# A helical minibinder on a surface of strands and loops

The surface this binder covers, on a carboxypeptidase regulatory-like domain-containing protein from Pirellulaceae, is a patch of β-strands bordered by loops that mix acidic and hydrophobic side chains. The binder is a helical protein of 78 residues. All structures and effects on binding described here are computed from models of the complex, not measured.

Target sequence: MRNLLVALSVAMAVVTFGCNSSSGPESYPISGTVLFGDKPVPAGSIMLTPDVSEGNSGMAVSIDIVDGKFNSNTAKSGHVGGPHIVKIVGLNGKGDDDLFPKGQMLFPDYEMSLDLPKEASEQELKVPGDLKMPKRSSKLPATS

Starting binder: SELKKRFREDLRILRRKFIKKYEKAETYEEREKVMKEFREELSKILNKYGYEIDDFDVGGFQNPDDALNVVYWIVMNQ

The predicted pose of the binder on its target:
Amino acid sequence: MRNLLVALSVAMAVVTFGCNSSSGPESYPISGTVLFGDKPVPAGSIMLTPDVSEGNSGMAVSIDIVDGKFNSNTAKSGHVGGPHIVKIVGLNGKGDDDLFPKGQMLFPDYEMSLDLPKEASEQELKVPGDLKMPKRSSKLPATS
Amino acid sequence: SELKKRFREDLRILRRKFIKKYEKAETYEEREKVMKEFREELSKILNKYGYEIDDFDVGGFQNPDDALNVVYWIVMNQ
Repeated sequence: MRNLLVALSVAMAVVTFGCNSSSGPESYPISGTVLFGDKPVPAGSIMLTPDVSEGNSGMAVSIDIVDGKFNSNTAKSGHVGGPHIVKIVGLNGKGDDDLFPKGQMLFPDYEMSLDLPKEASEQELKVPGDLKMPKRSSKLPATS
Repeated sequence: SELKKRFREDLRILRRKFIKKYEKAETYEEREKVMKEFREELSKILNKYGYEIDDFDVGGFQNPDDALNVVYWIVMNQ
């Protein structure tokens, strides 16, 4: 009776400390497609940032877009799961200059909120096809 | 468009300086440090042409090429 109670107490203490501190970094694979309207985004990147305002935390991940597709296996890590802010940069894939090897922007950078599964997943990321670049800076040029 | 040529050249020089550093960064913290330095240098270039970096919302990008694309597009499509 006494030995059973001691064993139970030790097990509860071990579980409590282990659960709080011994988990490794979360790193869940993600892949999928990126569309601008109905057209695949030829090149660019997506950035997955844990949404602190929703109580999430962890490291951001940047994943390249290739031929309308992305896969976190080409990034340095997977994601931590849970609520994220997803920022998308789409490029035309016509890189012929050492300044823009993947080409120039198709649309302004786009953000969306997404709750990422805590498991391997596939996503279709859609950028509204009617996004327009701002027509001008709000600042005057340096030449006066 | 001599001013536009100078701006493009300044961005090309900036890219050459930071792209190798970014590609060599192995951790999130190393990448964030490279990107912080990159944005500071980009701000100096933008100020030279009468722009403020905060007008371009480049603080959320994780690589130099995305930031350069945003900046170039906005400046050149006026």

Each round edits the incumbent, the best design so far, and is judged against it. Edits carry forward only when they produce a new incumbent.

## The binder's helices and connecting loop

Round 1 makes Arg8Tyr in helix 1, and predicted binding is essentially unchanged. The arginine only grazes target Leu99, whereas the tyrosine rests against it and hydrogen-bonds to target Asp97. Losses elsewhere, including a hydrogen bond to target Lys76, may offset the gain.

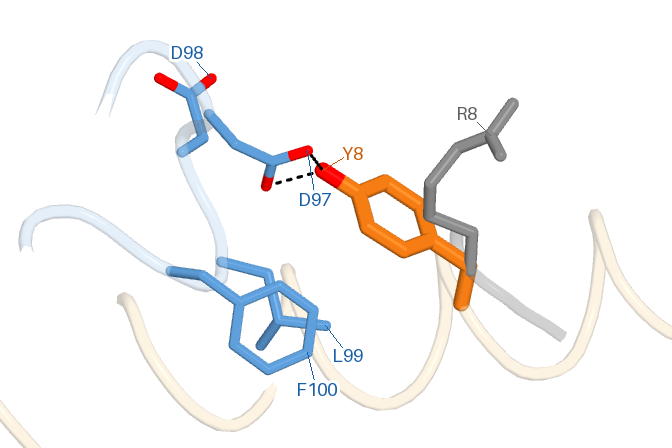
Arg8Tyr near target Asp97 and Leu99, with the old side chain in gray, the new one in orange and target residues in blue. The close-ups each come from a single predicted structure, whose polar contacts are dashed; a bond that most other predictions lack is treated as absent in the text.

In round 2, the loop edit Asp57Tyr ranks level with the incumbent. It removes a negative charge near target Asp109, but the tyrosine finds no lasting partner. The apparent repulsion probably costs little.

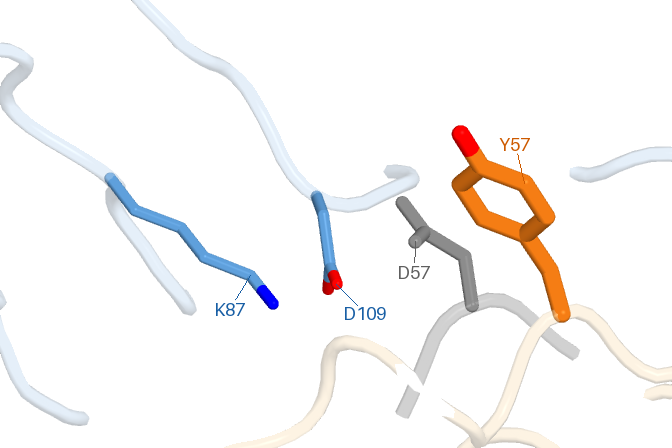
Asp57Tyr with target Lys87 and Asp109.

Round 3 tries Asp55Glu in the same loop, with a neutral predicted effect. Although the binder shifts on the target, neither acid makes a persistent contact, so the extra methylene seems to have little to offer.

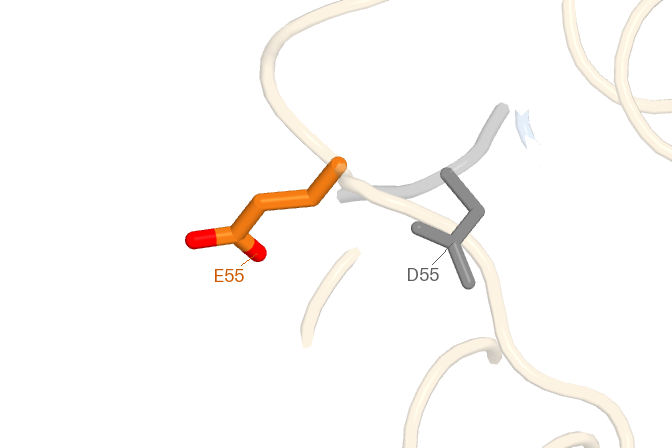
Asp55Glu, with the old binder laid onto the new pose and no target residue near enough to draw.

Tyr28Met, in helix 2, leaves the ranking about the same in round 4. Both side chains lie against target Met59, suggesting that a flexible nonpolar chain can replace the ring for this contact.

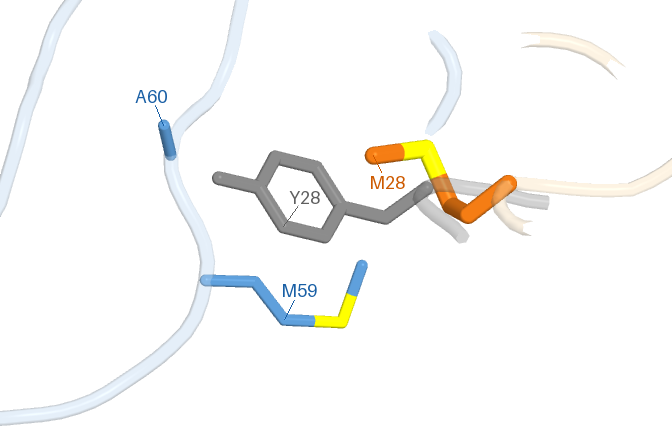
Tyr28Met with target Met59 and Ala60.

Round 5 places Trp73Tyr in helix 3 and roughly matches the incumbent in silico. The smaller aromatic ring still meets target Met105 and Met133, which may be why little changes. The starting design remains the incumbent.

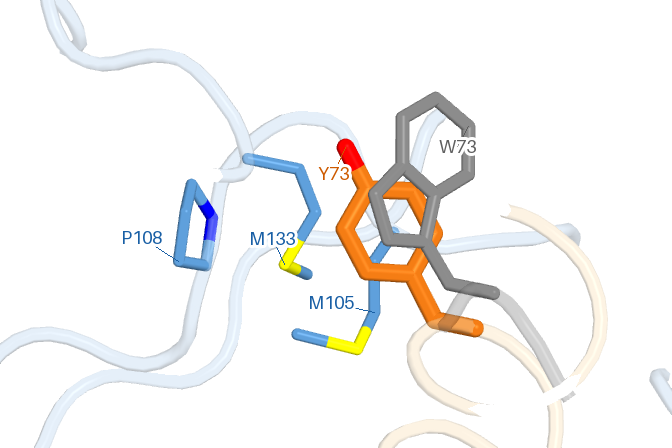
Trp73Tyr with target Met105, Pro108 and Met133.

## The target's strands and their surroundings

Round 6 makes the loop edit Asn63Arg, and predicted binding is far stronger. The asparagine only skims target Ser45 and Ser62. Arginine, longer and positively charged, lies along Ser62 and forms a salt bridge with target Asp64. Binder Tyr28 and Gln62 also gain hydrogen bonds to the backbone of target Ala60, so the charge pair may help seat the neighbouring surface. This design becomes the incumbent.

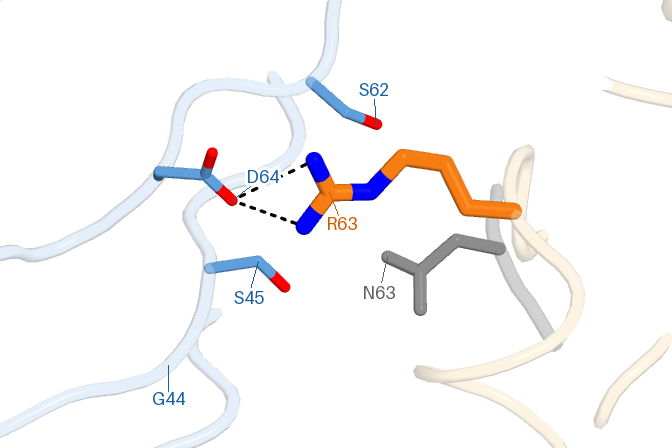
Asn63Arg with target Ser45, Ser62 and Asp64.

Round 7 combines the loop edits Tyr51Phe and Arg63Asp and ranks far lower. Phenylalanine stays against target Leu140 but lacks the hydroxyl that bonded to the backbone of target Lys139. Aspartate gives up the salt bridge and carries the same charge as target Asp64. Either loss could contribute, and this round cannot separate them.

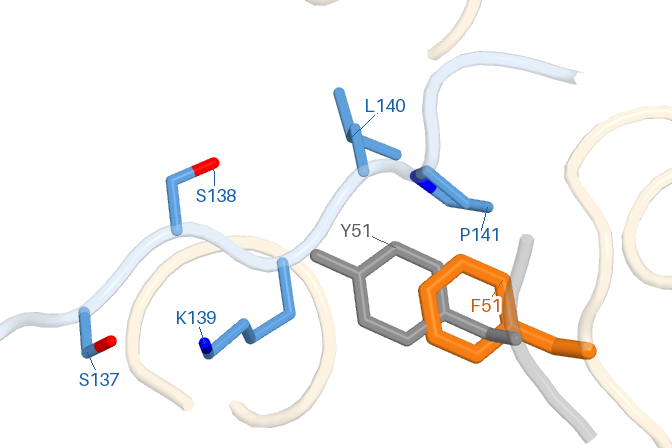
Tyr51Phe with target Lys139, Leu140 and Pro141.

In round 8, Tyr28Pro with Arg63Gln is far inferior by the score. Proline still touches target Met59, but it loses the hydrogen bond to target Ala60 and can strain a helix. Glutamine hydrogen-bonds to target Ser62 and Asp64, yet supplies no charge. Binder Gln62 also loses hydrogen bonds, and neither edit can be blamed alone.

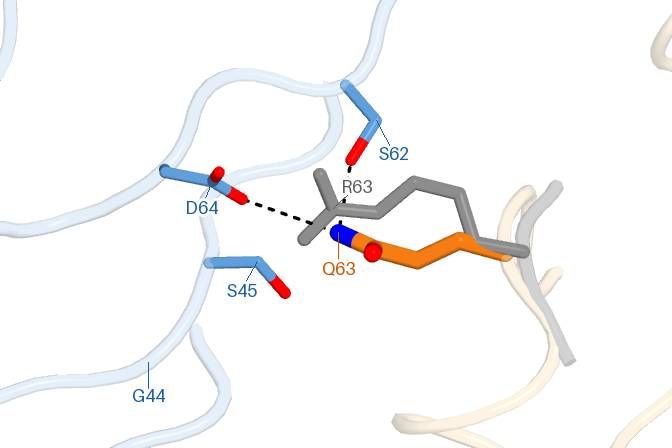
Arg63Gln with target Ser45, Ser62 and Asp64.

Round 9 introduces Val70Trp in helix 3, which underperforms in silico. Valine contacts target Met105, and tryptophan additionally reaches target Pro108, Met133 and Pro134. However, the binder shifts, and its Tyr28 and Tyr51 lose hydrogen bonds to the target backbone. The bulky ring appears to gain local contact at the expense of the overall fit.

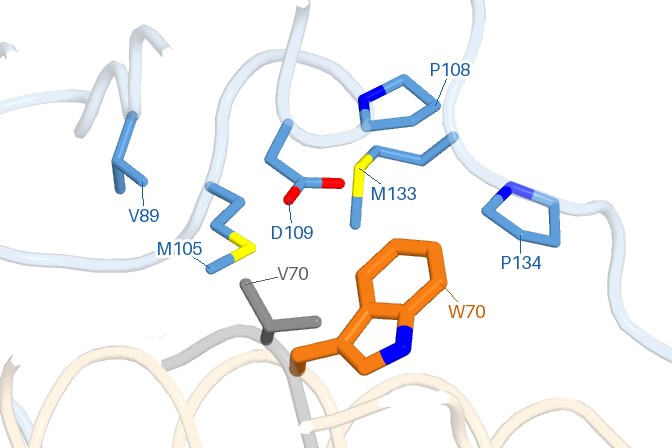
Val70Trp with target Met105, Pro108, Met133 and Pro134.

The predicted effect of Gln62Gly in round 10 is negative. This loop glutamine leans on target Met47 and hydrogen-bonds to the backbone of target Ala60, Val61 and Ser62, as well as the serine's side chain. Glycine makes only glancing contact with Met47 and Ser62. Loss of the network, perhaps along with added loop flexibility, is the likely cost.

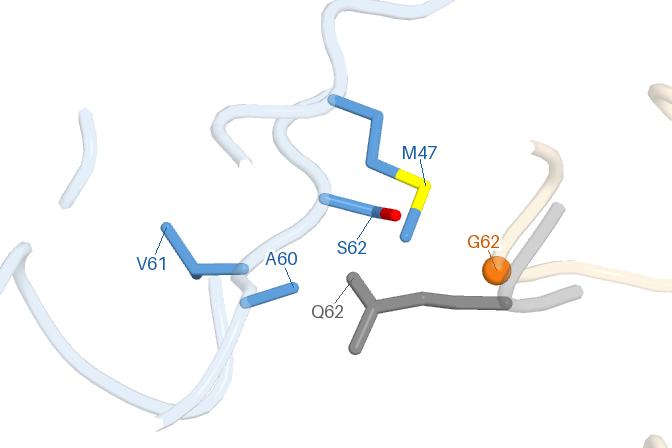
Gln62Gly with target Met47, Ala60, Val61 and Ser62.

## Helix 3 and the loop before it

Round 11 makes Ile74Arg in helix 3, and the design ranks higher. Isoleucine sits against target Arg136, whereas arginine forms a salt bridge with target Asp109. Pairing a long basic side chain with a target acid again seems to help. The new incumbent carries both Arg63 and Arg74.

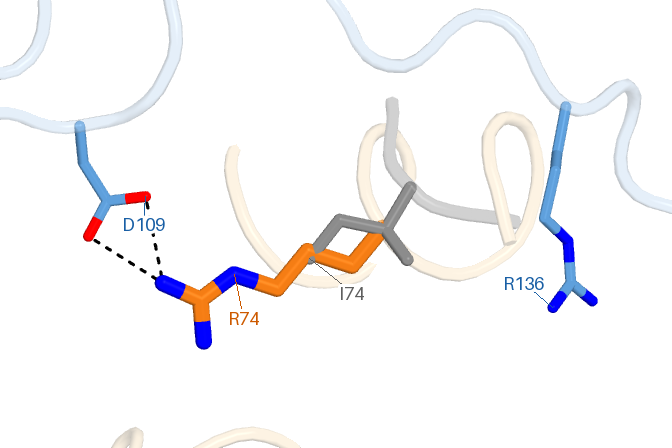
Ile74Arg with target Asp109 and Arg136.

With Arg63Pro and Tyr72Val together in round 12, predicted binding is far weaker. Proline touches target Ser45 and Ser62 but cannot pair with target Asp64. Valine keeps the tyrosine's contact with target Phe100 and loses that with Gln104. The binder also moves, and helix 1 gives up contacts with target Asp98 and Leu99. Either edit, or both, may drive this disruption.

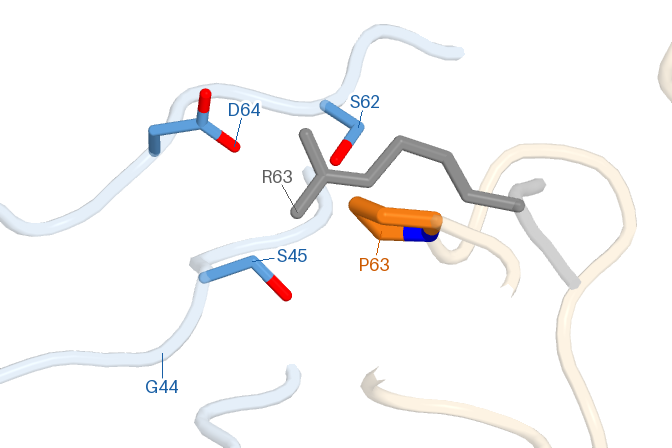
Arg63Pro with target Ser45, Ser62 and Asp64.

Round 13 tests Arg63His alone, and the predicted effect is strongly negative. Histidine, shorter and mostly uncharged at neutral pH, holds neither target Ser62 nor Asp64. With no second edit involved, this is the clearest evidence that arginine's reach and charge matter here.

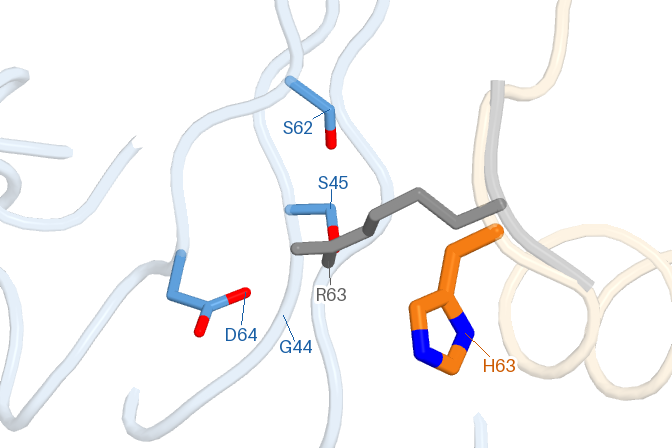
Arg63His with target Ser45, Ser62 and Asp64.

Asn69Phe, in helix 3, ranks far lower in round 14. Asparagine fits against target Leu91 and Phe100, and phenylalanine keeps both while adding target Val89. Although these nonpolar neighbours might seem to suit a ring, binder Val70 loses touch with target Met105, and binder Tyr72 with target Gln104. The larger side chain may prop the helix away from the surface.

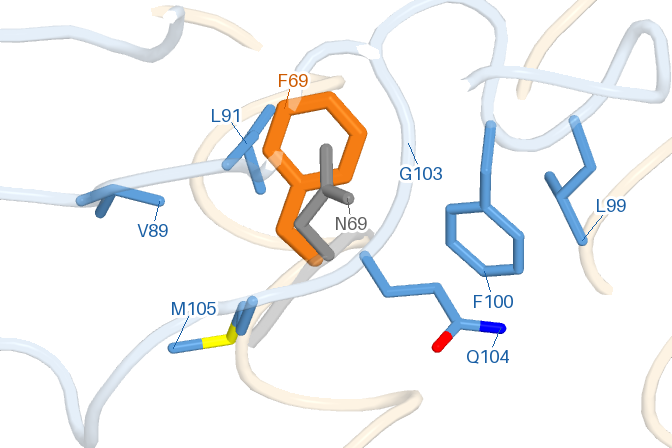
Asn69Phe with target Val89, Leu91 and Phe100.

Round 15 pairs Trp73Phe with Met76Gln, both in helix 3, and outperforms the incumbent in silico. Phenylalanine retains the tryptophan's contacts with target Met105, Pro108 and Met133 and adds target Phe107. At position 76, contact with target Leu140 and a backbone hydrogen bond with target Ser138 give way to a faint touch on target Gln104. A better-fitting ring is a plausible explanation, but neither edit is tested alone. Both enter the incumbent.

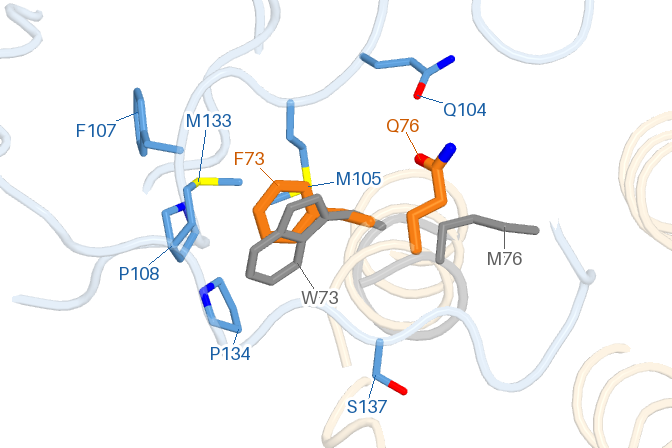
Trp73Phe and Met76Gln with target Gln104, Met105, Phe107, Pro108 and Met133.

In round 16, Phe73Ile is inferior by the score. Isoleucine still meets target Met105 and Met133 but no longer reaches Phe107 or Pro108. Hydrophobicity alone seems insufficient, as the branched chain covers less of this patch than the flat ring does.

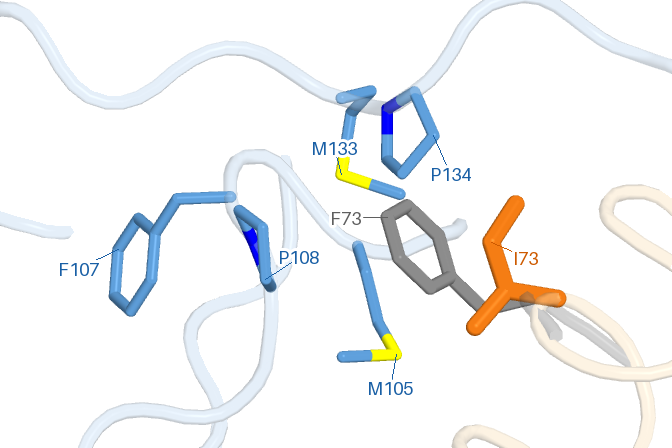
Phe73Ile with target Met105, Phe107, Pro108 and Met133.

Round 17 makes Gln76Ser, with no appreciable change in predicted binding. Glutamine hardly reaches target Gln104 and serine has no stable contact, so neither appears to contribute much. The incumbent keeps Gln76.

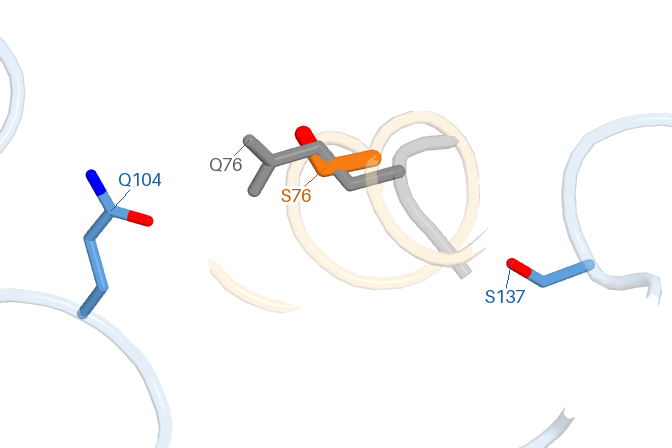
Gln76Ser with target Gln104 and Ser137.

## The interface as a whole

The best design comes from round 15. It carries Asn63Arg, Trp73Phe, Ile74Arg and Met76Gln, ranks far higher than the starting binder, and has a confidently predicted interface.

Final binder: SELKKRFREDLRILRRKFIKKYEKAETYEEREKVMKEFREELSKILNKYGYEIDDFDVGGFQRPDDALNVVYFRVQNQ

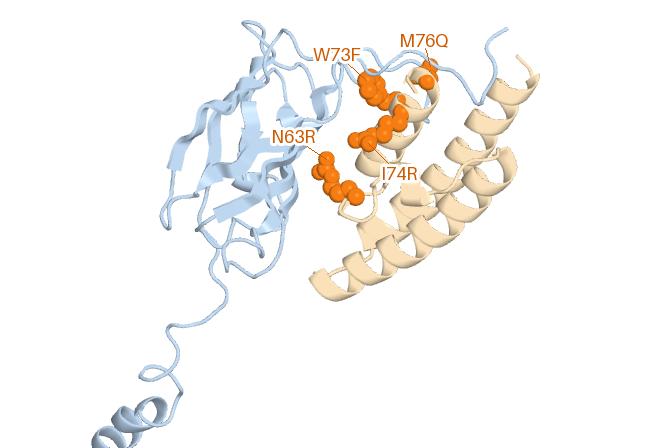
The final complex, with the target in pale blue, the binder in pale orange and side chains that differ from the start as orange spheres.

The predictions favor long, positive side chains facing the target's acids, above all binder Arg63 opposite target Asp64, and also binder Arg74 opposite target Asp109. In helix 1, binder Arg8, Arg12 and Arg16 likewise pair with the target's Asp97–Asp98 stretch, though their importance is not established. The models also favor a glutamine at binder position 62 to hydrogen-bond along the target backbone, and an aromatic ring at 73 to cover target Met105, Phe107, Pro108 and Met133. Binder position 76 accepts either glutamine or serine.

The changes to avoid, by these predictions, are replacing binder Arg63, stripping the side chain from Gln62 and trading the ring at 73 for a branched chain. Binder positions 69 and 70 are best kept compact, as asparagine and valine, since large rings there touch more of the target yet weaken predicted binding.